A surface that mixes charged side chains, exposed backbone and small nonpolar patches poses a problem of compensation: a binder that covers the patches also strips water from the polar groups beside them. The site considered here, on a glutamine amidotransferase domain-containing protein from Alphaproteobacteria, was such a surface.

Target sequence: MAAVSRVGPVRSGPHTSTRLHRRRGTCRAFSGPPARARVPAFLPQAEGHYAGMPGKALLVIQMDKARDDRVSAWLTRHGYELDYRFAAHGDALPDPATADHELAVVYGGPQSANETDEKPYLQDEIEFIRGWCDRERPLLGLCLGAQLLGKAYGGQVGPHPDGLNEIGYADIAPTMAGRELIPEPMRVFHWHTEGVETPPDGERLAEGAVFPNQAFRLGAHAYGLQFHPETTVEIFSNWIQEAGHMLEWPGAQPKDAIFADAKQYDPKLAQWLDGFMQRWLGER

Starting minibinder: SEREQQQMAVAIAAAFLLVLPAVAGDEEAVRREKERILKETDFSPKARALFERLADRPLKRIEERQ

Co-folded model of the target and the binder:
Amino acid sequence: MAAVSRVGPVRSGPHTSTRLHRRRGTCRAFSGPPARARVPAFLPQAEGHYAGMPGKALLVIQMDKARDDRVSAWLTRHGYELDYRFAAHGDALPDPATADHELAVVYGGPQSANETDEKPYLQDEIEFIRGWCDRERPLLGLCLGAQLLGKAYGGQVGPHPDGLNEIGYADIAPTMAGRELIPEPMRVFHWHTEGVETPPDGERLAEGAVFPNQAFRLGAHAYGLQFHPETTVEIFSNWIQEAGHMLEWPGAQPKDAIFADAKQYDPKLAQWLDGFMQRWLGER
Amino acid sequence: SEREQQQMAVAIAAAFLLVLPAVAGDEEAVRREKERILKETDFSPKARALFERLADRPLKRIEERQ
Repeated sequence: MAAVSRVGPVRSGPHTSTRLHRRRGTCRAFSGPPARARVPAFLPQAEGHYAGMPGKALLVIQMDKARDDRVSAWLTRHGYELDYRFAAHGDALPDPATADHELAVVYGGPQSANETDEKPYLQDEIEFIRGWCDRERPLLGLCLGAQLLGKAYGGQVGPHPDGLNEIGYADIAPTMAGRELIPEPMRVFHWHTEGVETPPDGERLAEGAVFPNQAFRLGAHAYGLQFHPETTVEIFSNWIQEAGHMLEWPGAQPKDAIFADAKQYDPKLAQWLDGFMQRWLGER
Repeated sequence: SEREQQQMAVAIAAAFLLVLPAVAGDEEAVRREKERILKETDFSPKARALFERLADRPLKRIEERQ
């Protein structure tokens, strides 16, 4: 099996509603003028500014969602109502033509994007992604979600030809097209055993030495990120506790090196993600 | 160890990737840097082969973009 190691095993222990709520602590908070003037906010009657409700965000998860990640925390902080769908547990995906969500995020998980025969809900996700993105609706795919996005549009998904994995920190470099979103090379967190081609109509935004496609977009509305900017140190610490045997796999970083890199690079990755979310959704 | 050699090959290939934007369109400069790395690094045979495969991808992509 191409280990679908975009995330470690299901984490039942530390995932609690309490941790998610603590990470989401400032729902509807405004700290300045509304950056989303074109997003449907409440009427600008109270003091010219109010916590506009941008609507709902669809979060398609592939494993037990036990922790606040940076994407869900950002969305909560910016007033989105979060609608989680766990297709592996039988949750239906909404109809892309009629859903009233403002955006969709497709998360990583332990599956392979190619396991559609064994796991038919992955085909449902691919079809959902296709219907969503054909309508130019905003979508972010993370790790497995990026692979499903690429696959939906003709990109092949598969393991590295030399059997390497990306588990831990690795450098990515922007392409010319990616420099606006990724101005300089970054050292970012990974946990995956497969990669995805940039789909034919897509545009690669970042490259890596092991898996060449690290970030791509499809039009102006959909982005795939092979790395894990959403994963906090607490989250991947739990992955290491539950799936630490994967750190022995070819290409994986030793545990101590991961935590040393996290000390230096996790704050920069968090800051980058905040800026990315603002650019992706700031005019919506 | 061979694991250390693999890690070195990957790290050096990543550093090589980071140089490519500065020399985009200069295939000879890219080849010179690759050859310098191969000459100056004490790779095991497996790690050398791995580095060469990883390094050749960026070179091919430069050619395709031109």

All structures and outcomes below were predicted computationally, and none was tested in the laboratory. Residues numbered up to 66 belong to the binder, and higher numbers to the target.

At the start, the binder's first helix ran from the target's Leu247 and Pro250 across to Ala173 and Pro185. Its third helix covered Leu164 and formed salt bridges with Asp162 and Glu207. Each candidate was made from, and compared with, the current lead, the best design so far.

The first candidate changed glutamine 7 to arginine, alanine 14 to glutamine and alanine 24 to glycine. Gln7 had grazed the target's Ala252 and Pro254, Ala14 had grazed Asp171 and Ala209, and Ala24, in a loop, had no lasting contact. Together the mutations were predicted to improve binding and were carried forward. Arg7 lay against Pro254 and hydrogen-bonded to the Ala252 backbone, a bond that Arg3 gave up. Gln14 met Ala170 and Ala209 and hydrogen-bonded to Arg187. The reach of these longer polar side chains probably helped, although no mutation was tested alone.

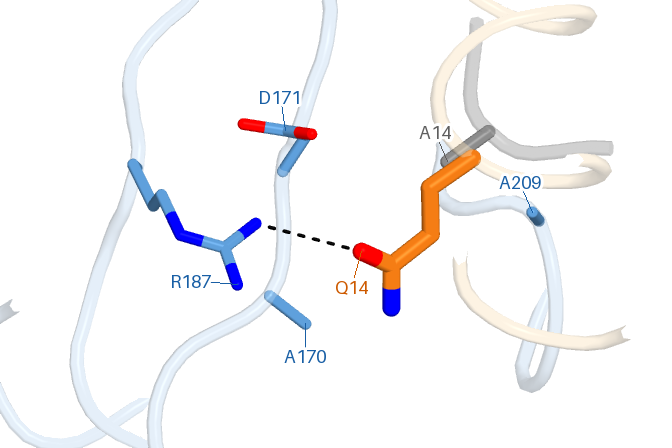
Alanine 14 to glutamine, with the old side chain gray, the new one orange, and target residues Ala170, Asp171, Arg187 and Ala209 blue. Only one of the repeated predictions is pictured each time, with dashes for its possible hydrogen bonds; some don't hold up in repeat predictions, and the text doesn't count them.

Next came alanine 13 to leucine in the first helix and leucine 54 to methionine in the third. Ala13 had brushed Ala209, and Leu54 had rested on Leu164. This candidate was inferior by the score. Leu13 gained no closer contact, while Met54 added His160 and Val210, and the binder's Leu17 lost Ala173. The gain on one helix may have come at the expense of the other's fit.

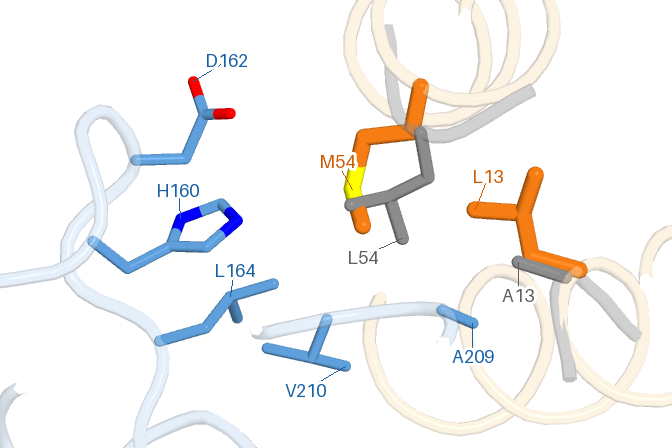
Leucine 54 to methionine and alanine 13 to leucine, near target residues His160, Leu164, Ala209 and Val210.

Arginine 65 to glutamine altered the end of the third helix, where the arginine no longer held a steady partner in the current lead. Predicted binding was essentially unchanged, and the mutation was not kept. Gln65 also stayed free of the target, which probably explained the indifference.

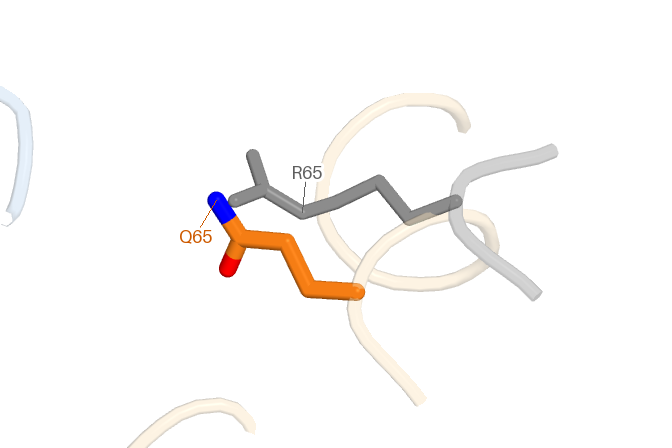
Arginine 65 to glutamine, with no target residue near enough to draw.

The following candidate paired leucine 17 to tyrosine with arginine 57 to methionine. Leu17 had lain over Ala173, Gly208 and Ala209, and Arg57, in the third helix, against Pro212. The pair was predicted to impair binding. Met57 retained Pro212, but Tyr17 exchanged Ala173 for Glu207, and Gln14 lost its hydrogen bond to Arg187. The bulky ring may have displaced the first helix, though removing the charge at position 57 could also have mattered.

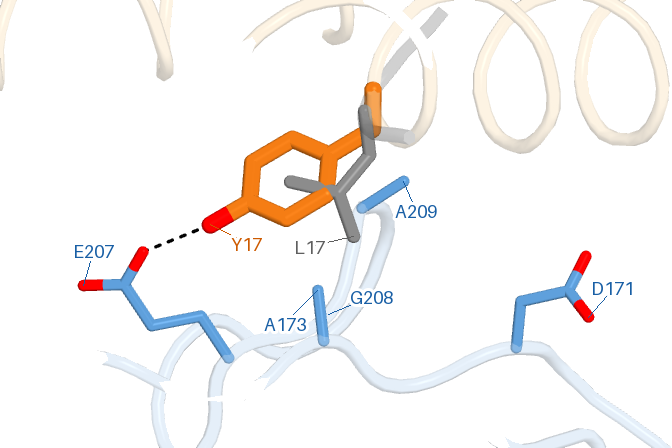
Leucine 17 to tyrosine, near target residues Ala173, Glu207, Gly208 and Ala209.

Leucine 50 to methionine was tried alone, at a third-helix position that had touched both Asp162 and Leu164. By the score, the result was inferior to the current lead. Met50 kept only Leu164, suggesting that branched leucine filled this spot better than a flexible, unbranched chain of similar size.

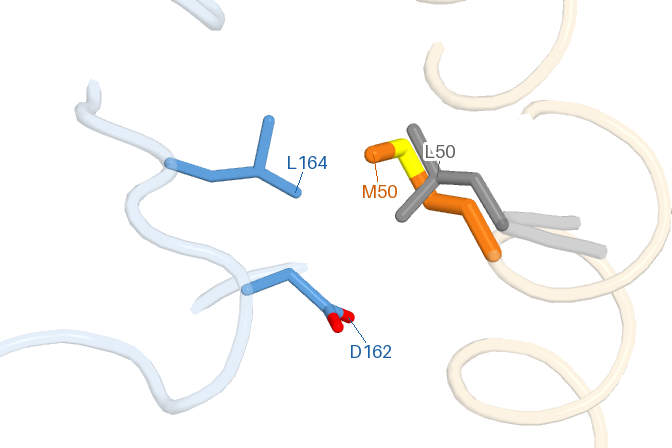
Leucine 50 to methionine, beside target residues Asp162 and Leu164.

Another candidate combined alanine 13 to glycine, glutamine 14 to arginine and arginine 61 to isoleucine. Ala13 had skimmed Ala209, and Gln14 had touched Ala170 and Ala209 while bonding to Arg187. Arg61 had formed a salt bridge with Glu207, close to the like charge of Arg204. The combination was predicted to impair binding. Gly13 still skimmed Ala209, Arg14 met Ala170 and Val210 without the hydrogen bond, and Ile61 touched Glu207 without pairing its charge. Leu54 and Arg57 gained contacts, but Gln6 lost Leu164 and the binder's Glu64 approached the similarly charged Glu207. The lost polar bonds were plausible causes, as was glycine's tendency to loosen a helix.

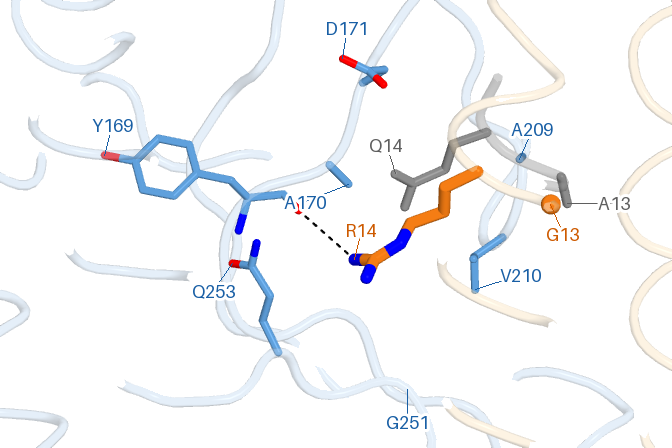
Glutamine 14 to arginine and alanine 13 to glycine, near target residues Ala170, Asp171, Ala209 and Val210.

Leucine 18 to phenylalanine was then joined with arginine 57 to leucine. Leu18, in the first helix, had sat against Asp171 and Pro185, and Arg57 against Pro212. The score marked this candidate as inferior. Phe18 kept both neighbors and added Ala173, while Leu57 still reached Pro212, so the contacts did not explain the decline.

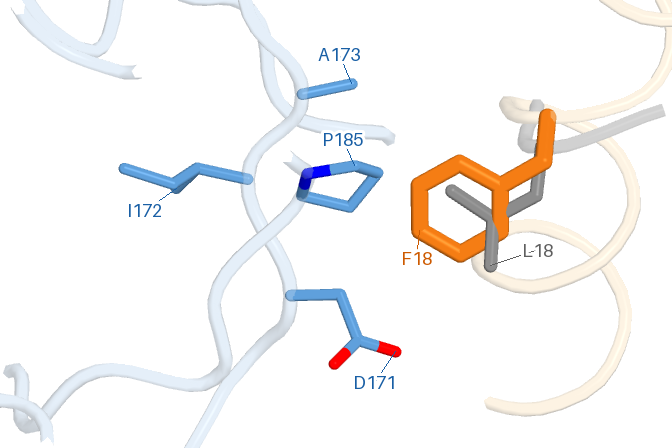
Leucine 18 to phenylalanine near target residues Asp171, Ala173 and Pro185, with the old binder superimposed on the new pose.

Alanine 13 to valine was tried together with leucine 50 to methionine, replacing the residues that had brushed Ala209 and covered Asp162 and Leu164, respectively. Binding was predicted to be severely impaired, and the binder could not be placed reliably on the target. Because Met50 alone had cost less, valine appeared to add to the damage, perhaps because β-branched residues sit poorly in helices.

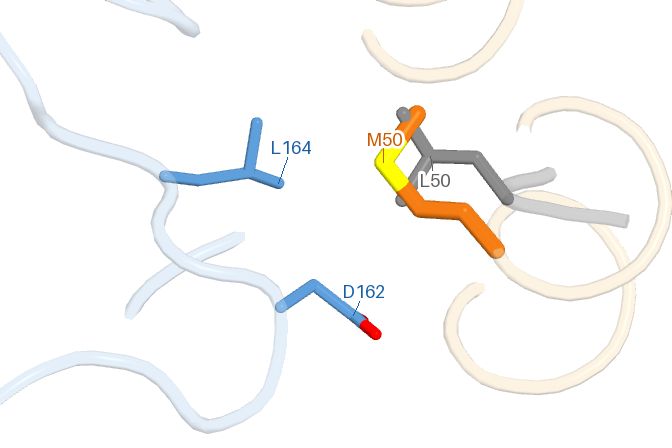
Leucine 50 to methionine, shown with target residues Asp162 and Leu164.

The next mutations were leucine 18 to arginine and proline 58 to leucine. Leu18 had contacted Asp171 and Pro185, whereas Pro58 had no regular partner. This candidate was superior by the score and became the current lead. Arg18 preserved both contacts and added a salt bridge to Asp171, while Leu58 just reached Glu207. Elsewhere, Leu17 gained Ile172, Arg57 left Pro212 to pair with Asp162, and Arg61 hydrogen-bonded to the Gly208 backbone. Arginine offers both a hydrocarbon stem and a charged tip, and removing a proline can regularize a helix; either effect might have been responsible.

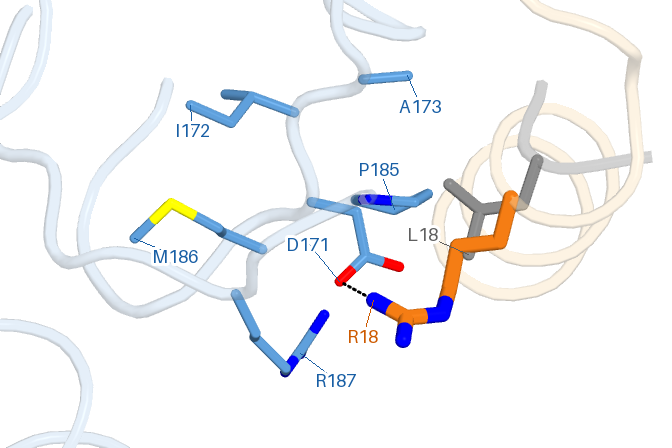
Leucine 18 to arginine, near target residues Asp171, Ile172, Ala173 and Pro185.

Arginine 18 to histidine and arginine 53 to tyrosine followed. Arg18 had paired with Asp171 beside Pro185, and Arg53 with Asp162. The candidate proved far inferior by the score. His18 kept Pro185 and hydrogen-bonded to Asp171, but Tyr53 only skirted His160, Pro161 and Asp162. Leu50 lost both its partners and Leu17 lost Ala209, although Ala22 and Val23 made new contacts. Exchanging salt bridges for largely neutral side chains probably outweighed those additions.

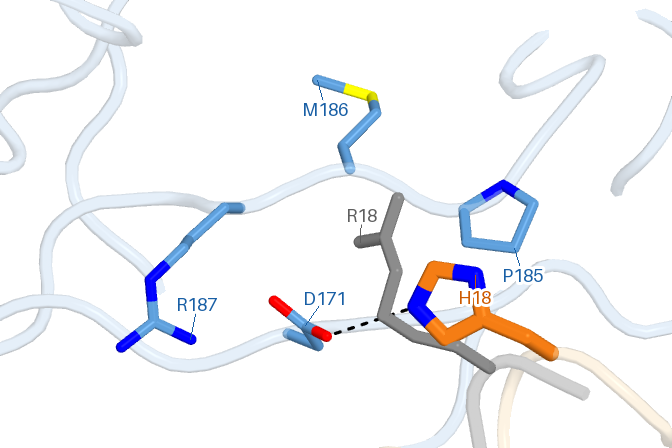
Arginine 18 to histidine, near target residues Asp171 and Pro185.

Leucine 17 to lysine changed a residue that by then lay among Asp171, Ile172, Ala173, Gly208 and Ala209. This single mutation was predicted to impair binding greatly, and no dependable arrangement of the complex emerged. Despite the nearby aspartate, the patch was largely nonpolar, and burying a charged amine there probably cost too much in lost hydration.

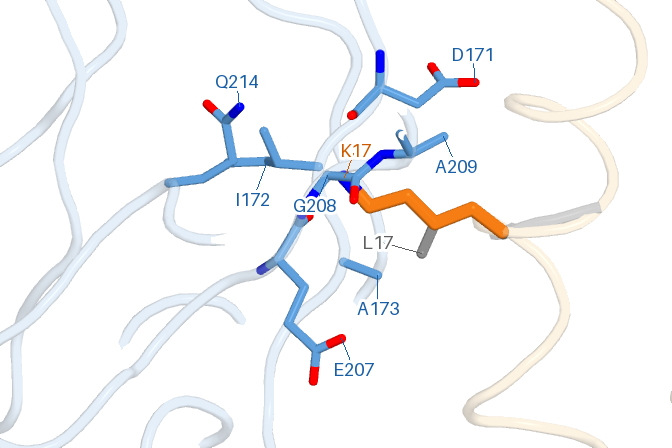
Leucine 17 to lysine, superimposed on the earlier pose among target residues Asp171, Ile172, Ala173, Gly208 and Ala209.

One candidate introduced glutamine 6 to tryptophan, glutamine 14 to phenylalanine and leucine 54 to tyrosine. Gln6 had touched Leu164 and Pro250 and bonded to the Gly251 backbone. Gln14 had touched Ala170 and Asp171 and bonded to Arg187, and Leu54 had leaned on Leu164. A large impairment of binding was predicted, with no trustworthy placement from which to read contacts. The rings may have crowded the interface while removing the amide hydrogen bonds, but their separate effects were unknown.

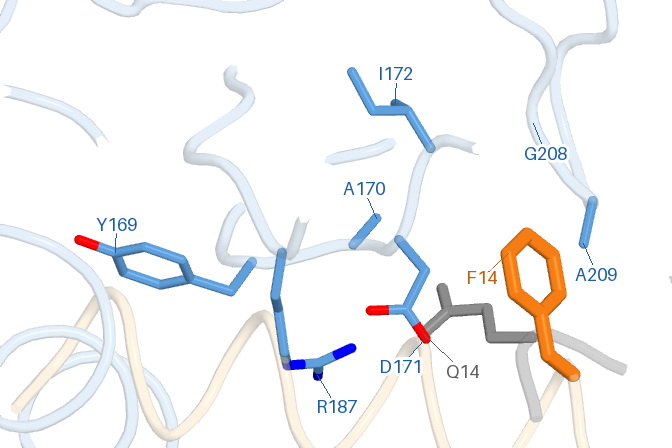
Glutamine 14 to phenylalanine, superimposed on the earlier pose near target residues Ala170, Asp171 and Arg187.

Phenylalanine 16 to leucine concerned a first-helix residue with no persistent target contact. The mutation was predicted to improve binding and was retained. Leu16 likewise stayed off the target, although neighboring Leu17 gained Glu207. Direct contact could not account for the result; a change in the binder's own packing was one possibility.

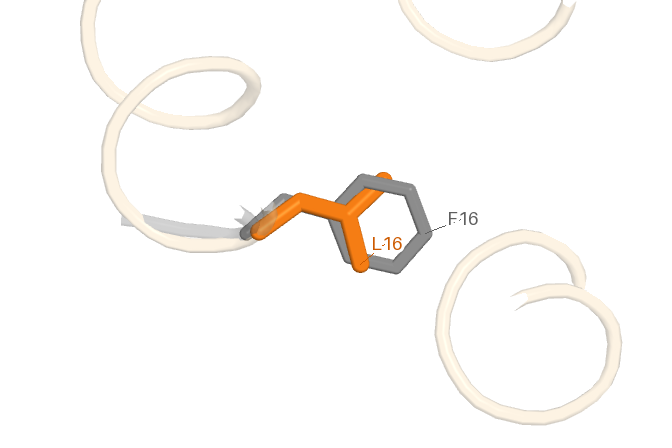
Phenylalanine 16 to leucine, with no target residue within drawing range.

Arginine 3 to lysine replaced a side chain at the start of the first helix that had lain against Glu248 in a salt bridge. The candidate was about level by the score, so arginine stayed. Lys3 kept the bridge, while Val10 gained Leu164 and Leu17 lost Ala209. Either positive side chain appeared to serve.

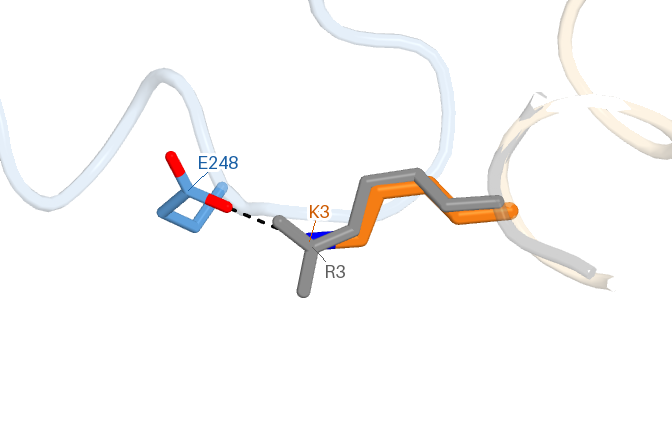
Arginine 3 to lysine, beside target residue Glu248.

Proline 21 to asparagine altered the far end of that helix, where proline had rested on Ala173. The result was superior by the score, and the mutation was kept. Asn21 touched both Ala173 and Pro185, Arg7 gained a hydrogen bond to the Leu247 backbone, and Val10 met Leu164. Changes so far apart suggested that removing the rigid proline let the whole helix settle differently.

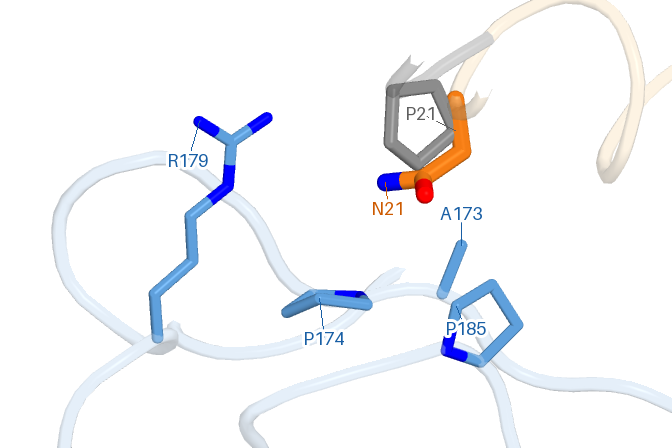
Proline 21 to asparagine, near target residues Ala173, Pro174, Arg179 and Pro185.

This last candidate was the best overall and far superior to the start by the score, with a confidently predicted interface. It carried the new residues Arg7, Gln14, Leu16, Arg18, Asn21, Gly24 and Leu58.

Final sequence: SEREQQRMAVAIAQALLRVLNAVGGDEEAVRREKERILKETDFSPKARALFERLADRLLKRIEERQ

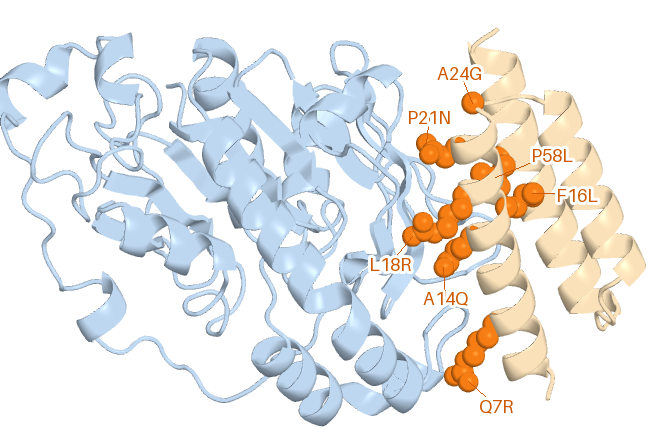
The final complex, with the target pale blue, the binder pale orange and side chains that differ from the start as orange spheres.

For this target, the predictions favored aliphatic contacts bordered by matched polar groups. Leucine suited binder position 17, over the target's Ala173 and Gly208, and positions 50 and 54, which joined Val10 around Leu164. Positive side chains faced the target's acids: position 3 at Glu248, 18 at Asp171, 53 and 57 at Asp162, and 61 and 65 at Glu207, although 65 had tolerated glutamine in an earlier lead. Gln6 and Arg7 supplied hydrogen bonds to exposed backbone, and Gln14 accepted one from Arg187. Leucine was preferred to phenylalanine at 16, and asparagine to proline at 21.

The predictions disfavored lysine at 17 and methionine at 50. On the less certain evidence of combined mutations, they also argued against replacing Ala13, giving up the salt bridges to Asp162 and Asp171, and placing aromatic rings across the interface.